Nanobody variants against a phage tail assembly protein

Target, the phage tail assembly protein: METITLTKAITVKGKEVDKIELDFNSVTGQDMINAETEARAAGDQSPSVLLSMKYQAALAAKIIGISYDDVIGLPGEDFKKIVLPVANFLLS

Starting nanobody, numbered sequentially along the chain: EVQLVESGGGLVQPGRSLTLSCAASGFAVSDYNLGWYRQAPGKQRELVAAIIIDIPLHADSVKGRFTISRDNAKNSIYLQMNSLRPEDTALYYCAATHLDTFKGYWGQGTQVTVSS

This is the structural model for those sequences.
């Protein structure tokens, strides 16, 4: 479980929050397959989805419970804070 | 013309070190997420190290032994491989994915064989 403090609050399930938790223990293989499909549909052309920030964002969106577009729309600093732990999880 | 060209592979004994290099042309490595992949015979290609948004990350299987690095001035990526084991035997590829367009490229690979 990693806790990320955002620079700007976002809405998650109707509540404004400035902290989110990334619980990688809840991730299923189906979540990962769905994230790959979403990234490819969003135009990801990377040699492997593991290098793709679109894949990392799609998986993060599932974990957080917000949309892919909400993750992509985050301020750049907050986006980085979210995708890097996901990338590290995918390498573990 | 975009190219990634790996070099530095070879036959080494277990416990020894190798440094792989990947020279990029046609683009600046600083604009890309970068990775080293490997593929052993009969296995799927796997990512072993990456630089994601300038942060180096390593797979658990190689953590503490392999180190990815980048030299922007030489437009090159490196993989320092220490304490090599027979299971590290594979064809090693570098790869790049553009930070903004997500276009990606593969190198042709360099063979690493770890055997007595």
């Amino acid at each position: 479980m990693e806790t990320i403090t955002l620079t700007k609050a976002i809405t998650v399930k109707g509540k404004e929050v400035d902290k989110i938790e990334l619980d990688f223990n809840s991730v299923t293989g189906q979540d990962m397959i769905n994230a790959e499909t979403e990234a490819r549909a969003a135009g990801d052309q990377s040699p492997s989805v593991l290098l793709s920030m679109k894949y990392q964002a799609a998986l993060a969106a599932k974990i957080i419970g917000i949309s892919y577009d909400d993750v992509i729309g985050l301020p750049g600093e907050d986006f980085k804070k979210i995708v890097l732990p996901v990338a590290n999880f995918l390498l573990s | 013309e975009v190219q990634l060209v790996e070099s530095g592979g070879g036959l080494v004994q277990p416990g020894r070190s190798l440094t792989l290099s990947c020279a990029a042309s046609g683009f600046a490595v600083s604009d890309y997420n970068l990775g080293w992949y490997r593929q052993a015979p009969g296995k799927q290609r796997e990512l072993v190290a990456a630089i994601i948004i300038d942060i180096p990350l390593h797979a658990d299987s190689v953590k503490g032994r392999f180190t990815i690095s980048r030299d922007n001035a030489k437009n090159s990526i490196y993989l320092q491989m220490n304490s090599l084991r027979p299971e590290d035997t594979a064809l090693y590829y570098c790869a790049a994915t553009h930070l903004d367009t997500f276009k990606g490229y593969w190198g042709q690979g360099t063979q690493v064989t770890v055997s007595s």

All the structures and binding outcomes described here are computed predictions, not measurements.

1. Is the nanobody's Tyr105→Phe variant predicted to bind the target more tightly than the starting design does? Result: No, about as tightly. Position 105 lies in CDR3, the third binding loop, and only grazes the target's Pro47 with either ring. The tyrosine hydroxyl seems to contribute little, and the starting design remains the baseline, the best design so far, on which each step builds.

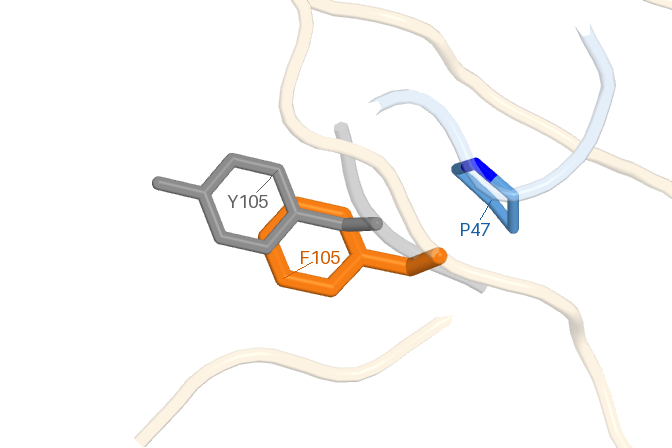
Tyr105→Phe beside target Pro47, with the old side chain in gray, the new one in orange and the target in blue. Dashes in these pictures mark polar contacts in a single prediction; the discussion ignores those that don't recur across predictions.

2. Is Phe102→Ser predicted to be an improvement on the baseline? Result: Yes, a large improvement. In CDR3, Phe102 rests against the target's Lys54 and forms backbone-to-backbone hydrogen bonds with its Gln45 and Ser46. Serine keeps the Lys54 contact and the Ser46 bond, gives up the Gln45 bond and settles against target Asp44. A small polar side chain probably suits this polar loop better than a bulky aromatic ring does. Ser102 joins the baseline.

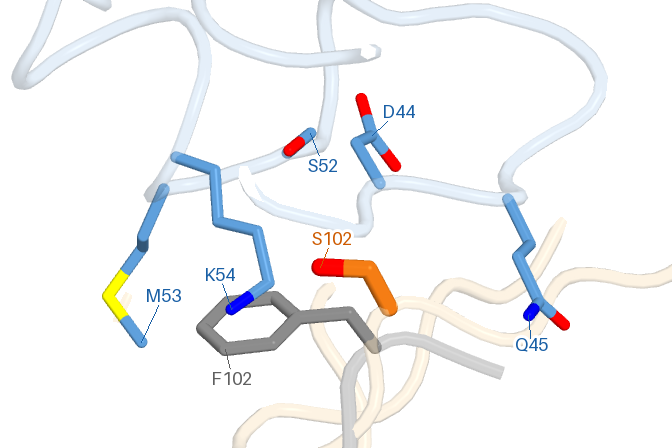
Phe102→Ser among target Asp44, Gln45, Ser52, Met53 and Lys54.

3. If Ile53→Leu and His58→Tyr are made together, does predicted binding suffer? Result: No, it holds roughly steady. Both positions are in CDR2. Leucine keeps isoleucine's contacts with target Met53 and Lys80 and also reaches Leu84, while residue 58 only skims target Leu91 before and after. The added contact brings no evident benefit, and neither mutation is kept.

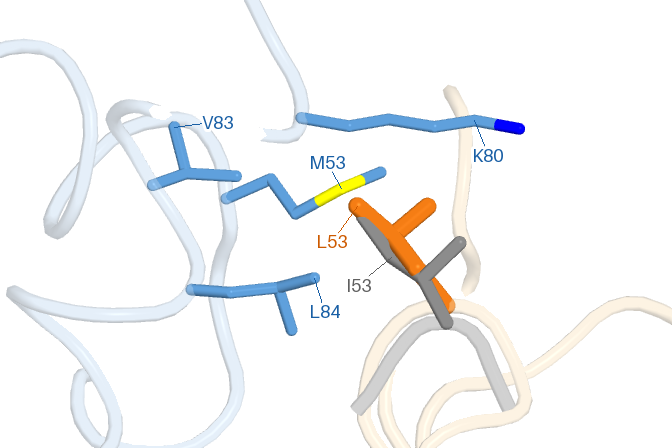
Ile53→Leu with target Met53, Lys80, Val83 and Leu84.

4. Is the variant with Leu57→Asp and Asp100→Glu expected to bind more tightly than the baseline? Result: No, less tightly. Leu57 in CDR2 lies against Ala87, Asn88 and Leu91 on a target helix. Aspartate hydrogen-bonds to Asn88 and still meets Leu91, but loses Ala87. Residue 100 in CDR3 hardly reaches target Lys54 in either form. Putting a charge on a largely nonpolar patch is the likelier cause, though the paired mutations cannot be separated. Both are dropped.

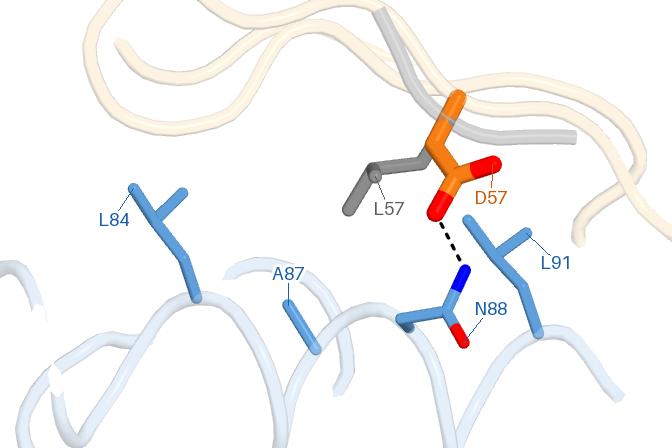
Leu57→Asp with target Leu84, Ala87, Asn88 and Leu91.

5. Is Gly104→Asn predicted to improve on the baseline? Result: No, it is a step backward. This CDR3 glycine makes only glancing contact with target Ser46 and Pro47. Asparagine presses against both, but the backbone hydrogen bond between binder Ser102 and target Ser46 disappears. The added side chain may nudge the loop out of place, or the loop may need glycine's flexibility. Gly104 stays.

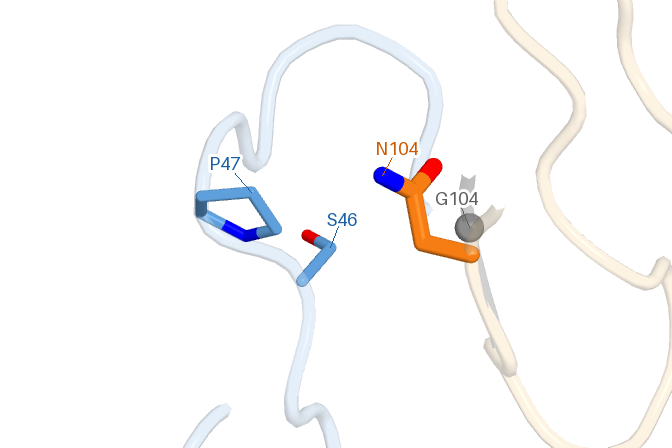
Gly104→Asn next to target Ser46 and Pro47.

6. With Asn33→Met, does predicted binding suffer? Result: Yes, severely. Asn33 in CDR1 hydrogen-bonds to the backbone of target Leu51, a bond that methionine's side chain is not equipped to reproduce. The variant cannot be placed reliably on the target, so blaming that bond is an inference from the baseline structure. The mutation is discarded.

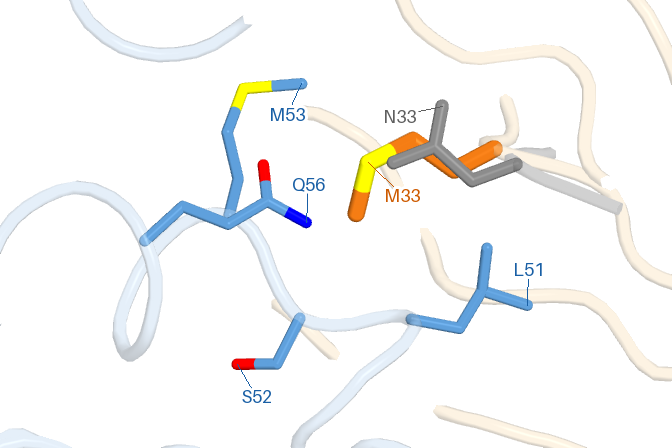
Asn33→Met with target Leu51, Ser52, Met53 and Gln56.

7. Do Ile53→Leu and Ile55→Glu together give tighter predicted binding than the baseline? Result: No, it is about as tight. Within CDR2, residue 53 still contacts target Met53 and Lys80, and residue 55 still lies on target Leu84. Glutamate's methylene groups may stand in for isoleucine there. Elsewhere, binder Ser102 gains a hydrogen bond to target Asp44, with no clear net effect. The baseline is unchanged.

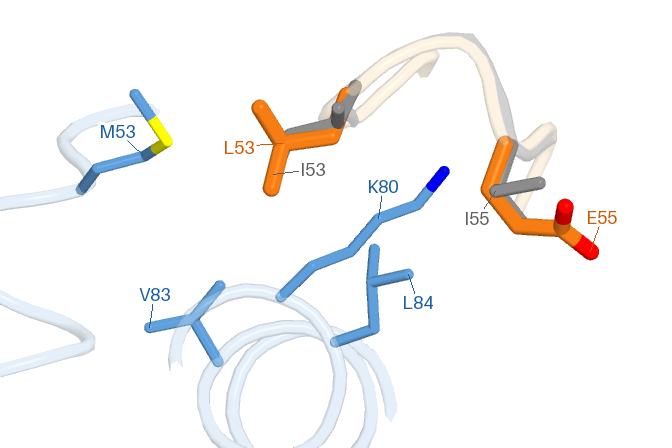
Ile53→Leu and Ile55→Glu with target Met53, Lys80, Val83 and Leu84.

8. Is Asn33→Pro predicted to be an improvement on the baseline? Result: No, a large step backward. Proline has neither a side-chain amide nor a backbone NH to offer the backbone of target Leu51, and its ring may also distort CDR1. No trustworthy bound structure emerges, so its contacts are unknown. Asn33 stays.

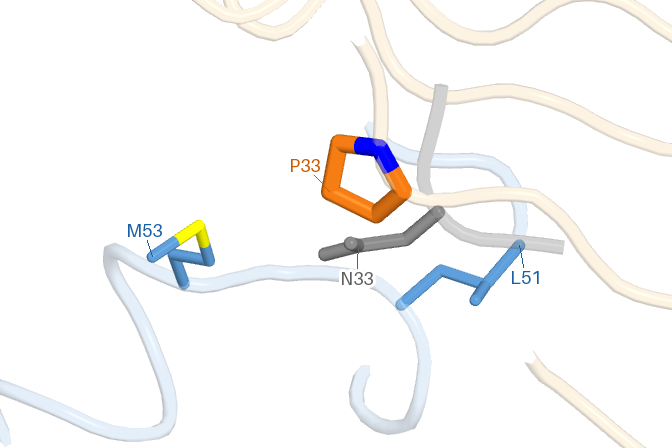
Asn33→Pro near target Leu51 and Met53.

9. If Asn33→Glu and Ala59→Ser are combined, does modelled binding suffer? Result: Yes, greatly. Glu33 touches target Leu51 and Met53, but its hydrogen bond goes to the backbone of Met53 instead of Leu51. Binder Thr97 picks up a bond to the Leu51 backbone, while binder Tyr37, Leu47 and Ile52 all lose their packing against that leucine. Residue 59 in CDR2 stays on target Leu91. The rearrangement around Leu51 points toward the longer, charged glutamate, although serine may share the blame. Neither is kept.

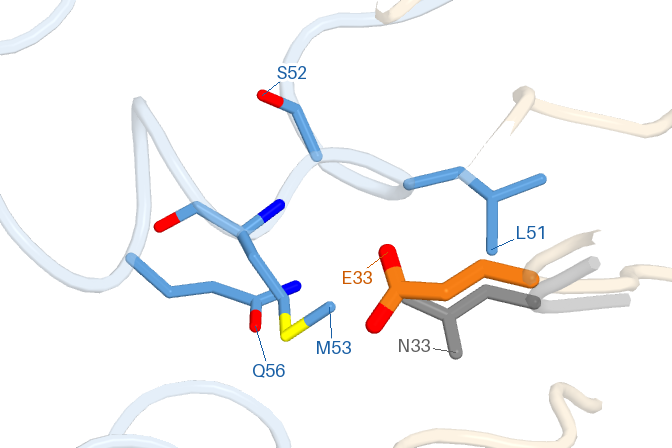
Asn33→Glu with target Leu51, Ser52, Met53 and Gln56.

10. Is the Ile52→Val variant predicted to bind more tightly than the baseline? Result: No, about as tightly. Ile52 in CDR2 spans the target's loop residue Leu51 and its helix residues Leu84 and Ala87. Valine, one carbon smaller, keeps only the helix contacts. Binder Tyr37 also loses touch with target Leu51, and binder Asp60 with target Ser92. These losses appear tolerable, but with nothing gained, Ile52 remains.

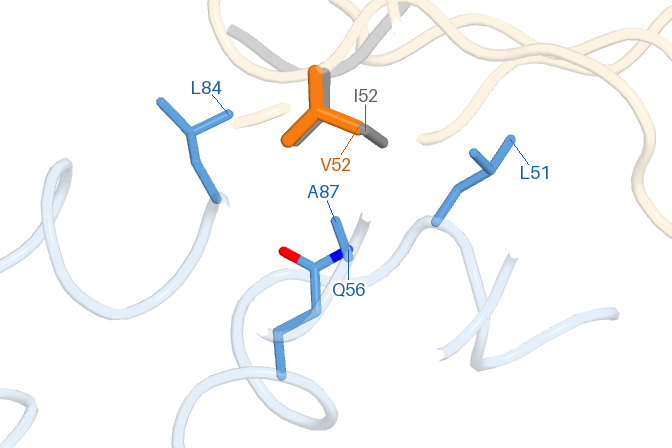
Ile52→Val among target Leu51, Gln56, Leu84 and Ala87.

11. Is Leu99→His expected to improve on the baseline? Result: Yes, it is an improvement. Both side chains at this CDR3 position lie against target Met53, so the local contact does not explain the gain. Elsewhere, a salt bridge appears between binder Asp54 and target Lys80, which could reflect a small shift in how the nanobody sits. His99 joins Ser102 in the baseline.

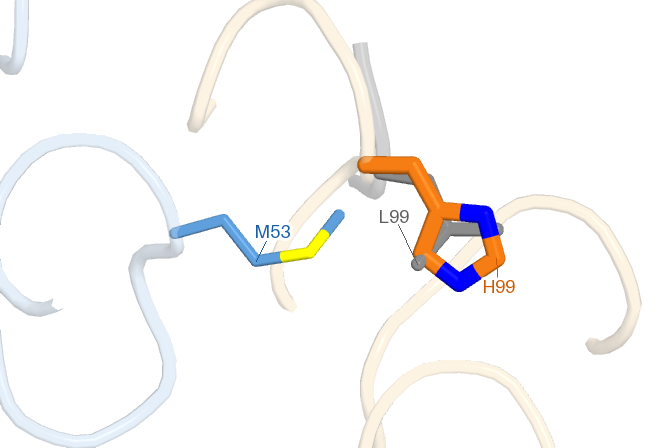
Leu99→His beside target Met53.

12. With Asn33→Phe and Ile53→Met, does predicted binding suffer? Result: Yes, severely. In the baseline, Asn33 both touches target Leu51 and hydrogen-bonds to its backbone, while Ile53 meets target Met53 and Lys80. The variant yields no dependable picture of the complex. A bulky ring unable to make asparagine's bond fits the earlier losses at position 33, but the effect of the binder's new methionine is unknown. Both mutations are dropped.

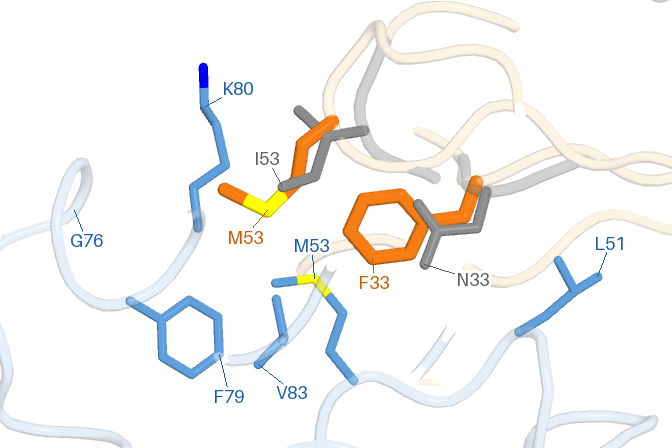
Asn33→Phe and Ile53→Met with target residues including Leu51, Met53, Phe79 and Lys80.

13. Is the variant carrying Asn33→Val and Ala50→Lys predicted to bind more tightly than the baseline? Result: No, far less tightly. Valine cannot supply asparagine's side-chain bond to target Leu51. Ala50 in CDR2 just brushes target Leu51 and Leu91, where a long, charged lysine could be hard to accommodate. Either mutation might do the damage, and the modelled placement is too uncertain to tell. The baseline stands.

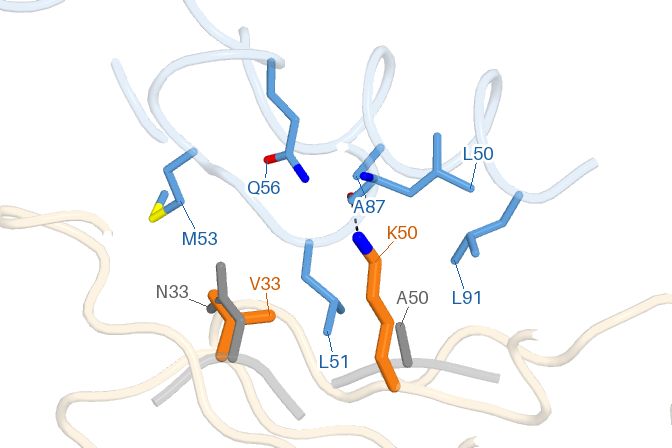
Asn33→Val and Ala50→Lys with target residues including Leu50, Leu51, Met53 and Leu91.

14. Is Ile52→Leu predicted to be an improvement? Result: No, a large step backward. Leucine contacts the same target residues as isoleucine: Leu51, Leu84 and Ala87. Farther away, binder Asp54 loses its salt bridge to target Lys80 and binder Thr97 leaves target Ser52, though binder Ser102 gains a hydrogen bond to target Asp44. Since valine is tolerated and leucine is not, this site may need the branch at the beta carbon that valine and isoleucine share. Ile52 stays.

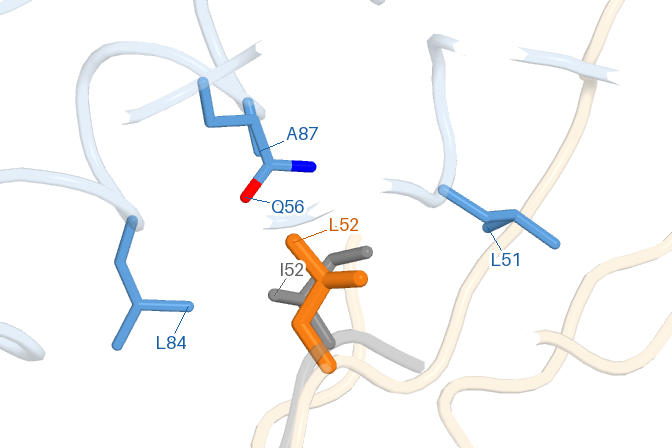
Ile52→Leu among target Leu51, Gln56, Leu84 and Ala87.

15. If Asn33→Leu is made, does computed binding suffer? Result: Yes, greatly. Leucine is close to asparagine in size and nestles against target Leu51, Ser52 and Met53, but makes no hydrogen bond. As in step 9, binder Thr97 bonds to the Leu51 backbone instead, and binder Leu47 and Ile52 lose contact with that residue. Ile52 also leaves target Ala87, while binder Ser102 gains a bond to target Asp44. Filling the space at position 33 is apparently not enough, and the mutation is discarded.

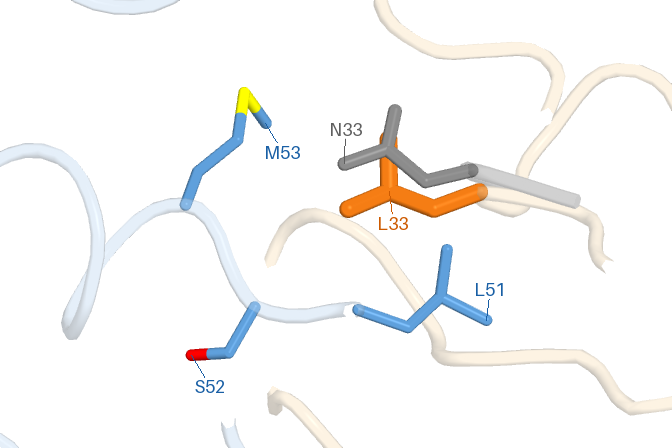
Asn33→Leu with target Leu51, Ser52 and Met53.

16. Do Asp100→Lys and Ser102→Thr together give tighter predicted binding than the baseline? Result: Yes, tighter. In the current baseline, Ser102 touches target Asp44 and Lys54 and hydrogen-bonds to target Ser52. Threonine packs against all three and trades the Ser52 bond for hydrogen bonds to Asp44 and the backbones of target Gln45 and Ser46. Residue 100 remains at the fringe of target Lys54. The salt bridge from binder Asp54 to target Lys80 is lost, so it seems dispensable. The contacts suggest threonine as the cause, although this step alone cannot establish that. Both mutations enter the baseline.

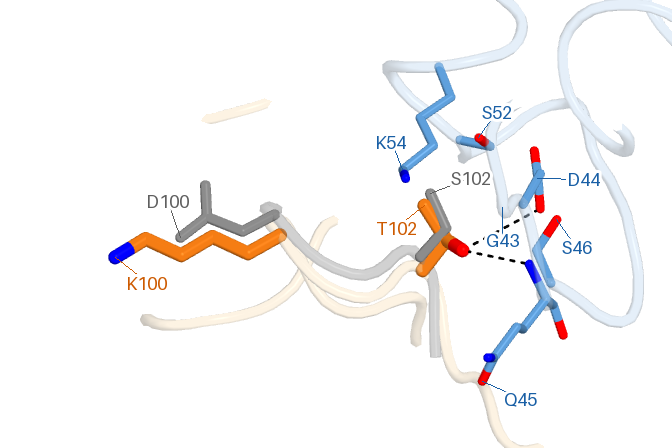
Ser102→Thr and Asp100→Lys with target residues including Asp44, Gln45, Ser46, Ser52 and Lys54.

17. Is Asn33→Ser predicted to improve on the baseline? Result: No, it is a large step backward. Serine still touches target Leu51 but does not bond to its backbone, and a new contact between binder Tyr37 and target Ser48 does not compensate. Serine is polar but probably too short, suggesting that reach matters as well as chemistry. Asn33 stays.

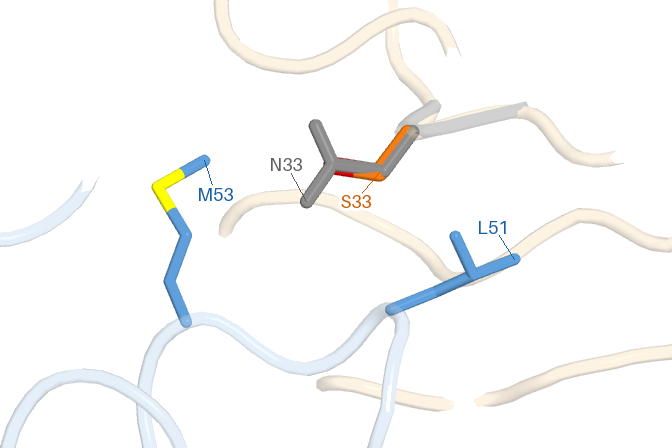
Asn33→Ser near target Leu51 and Met53.

18. If Lys100→Asp restores the original residue, does predicted binding suffer? Result: No, it holds roughly steady. Neither side chain makes more than marginal contact with target Lys54, and reversing the charge matters little. Because this variant retains Thr102, it indicates that threonine accounts for the gain in step 16. The baseline keeps Lys100.

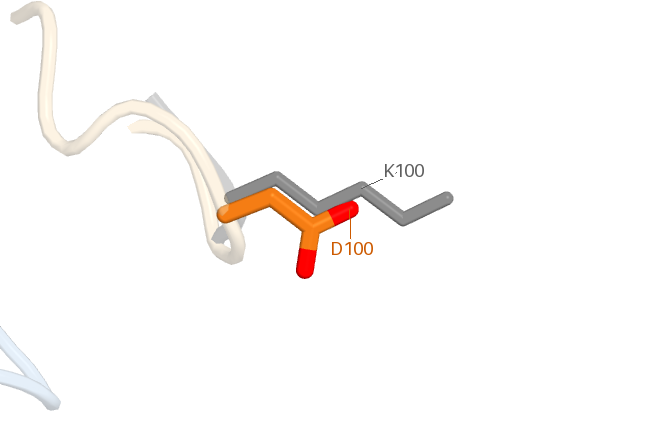
Lys100→Asp, with no target residue near enough to be drawn.

The best design overall comes from step 16. It differs from the start by Leu99→His, Asp100→Lys and Phe102→Thr, is predicted to bind far better, and has an interface modelled with confidence.

Final nanobody: EVQLVESGGGLVQPGRSLTLSCAASGFAVSDYNLGWYRQAPGKQRELVAAIIIDIPLHADSVKGRFTISRDNAKNSIYLQMNSLRPEDTALYYCAATHHKTTKGYWGQGTQVTVSS

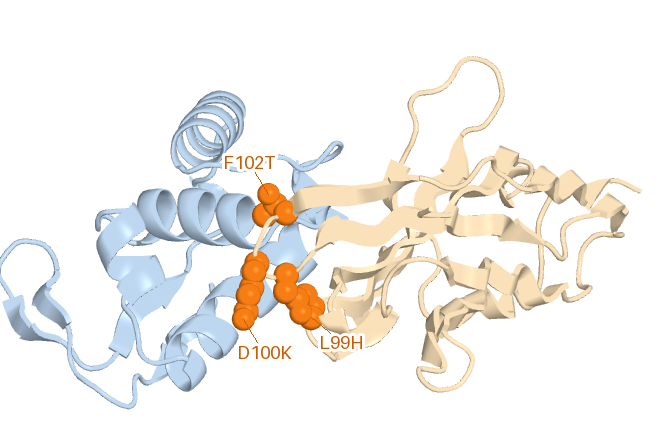
The final complex, with the target in pale blue, the nanobody in pale orange and the side chains that differ from the start as orange spheres.

The predictions favor a binder that engages the target from Asp44 to Lys54 and covers the helix face from Lys80 to Leu91. The strictest preference is for binder Asn33, whose amide seems to have the reach and chemistry to bond with the backbone of target Leu51. Methionine, proline, leucine and serine each do far worse there, as do the paired variants containing glutamate, phenylalanine or valine.

In CDR3, the predictions favor a small hydroxyl-bearing residue at 102 against the target's polar loop, with threonine ahead of serine and serine far ahead of phenylalanine. They also prefer histidine to leucine at 99 and glycine to asparagine at 104. Against the helix, they favor a beta-branched isoleucine or valine at binder position 52 and probably a nonpolar residue such as leucine at 57. The binder's framework residues Tyr37, Leu47 and Trp106 also contact the target, but no step varies them. Binder positions 53, 55, 58, 100 and 105 each tolerate some change.

The changes to avoid, on these predictions, are replacing Asn33, putting leucine at 52, crowding the target's loop from 102 or 104, and probably placing a negative charge at 57. Extra packing does not appear to repay the loss of a well-placed hydrogen bond to the target's backbone.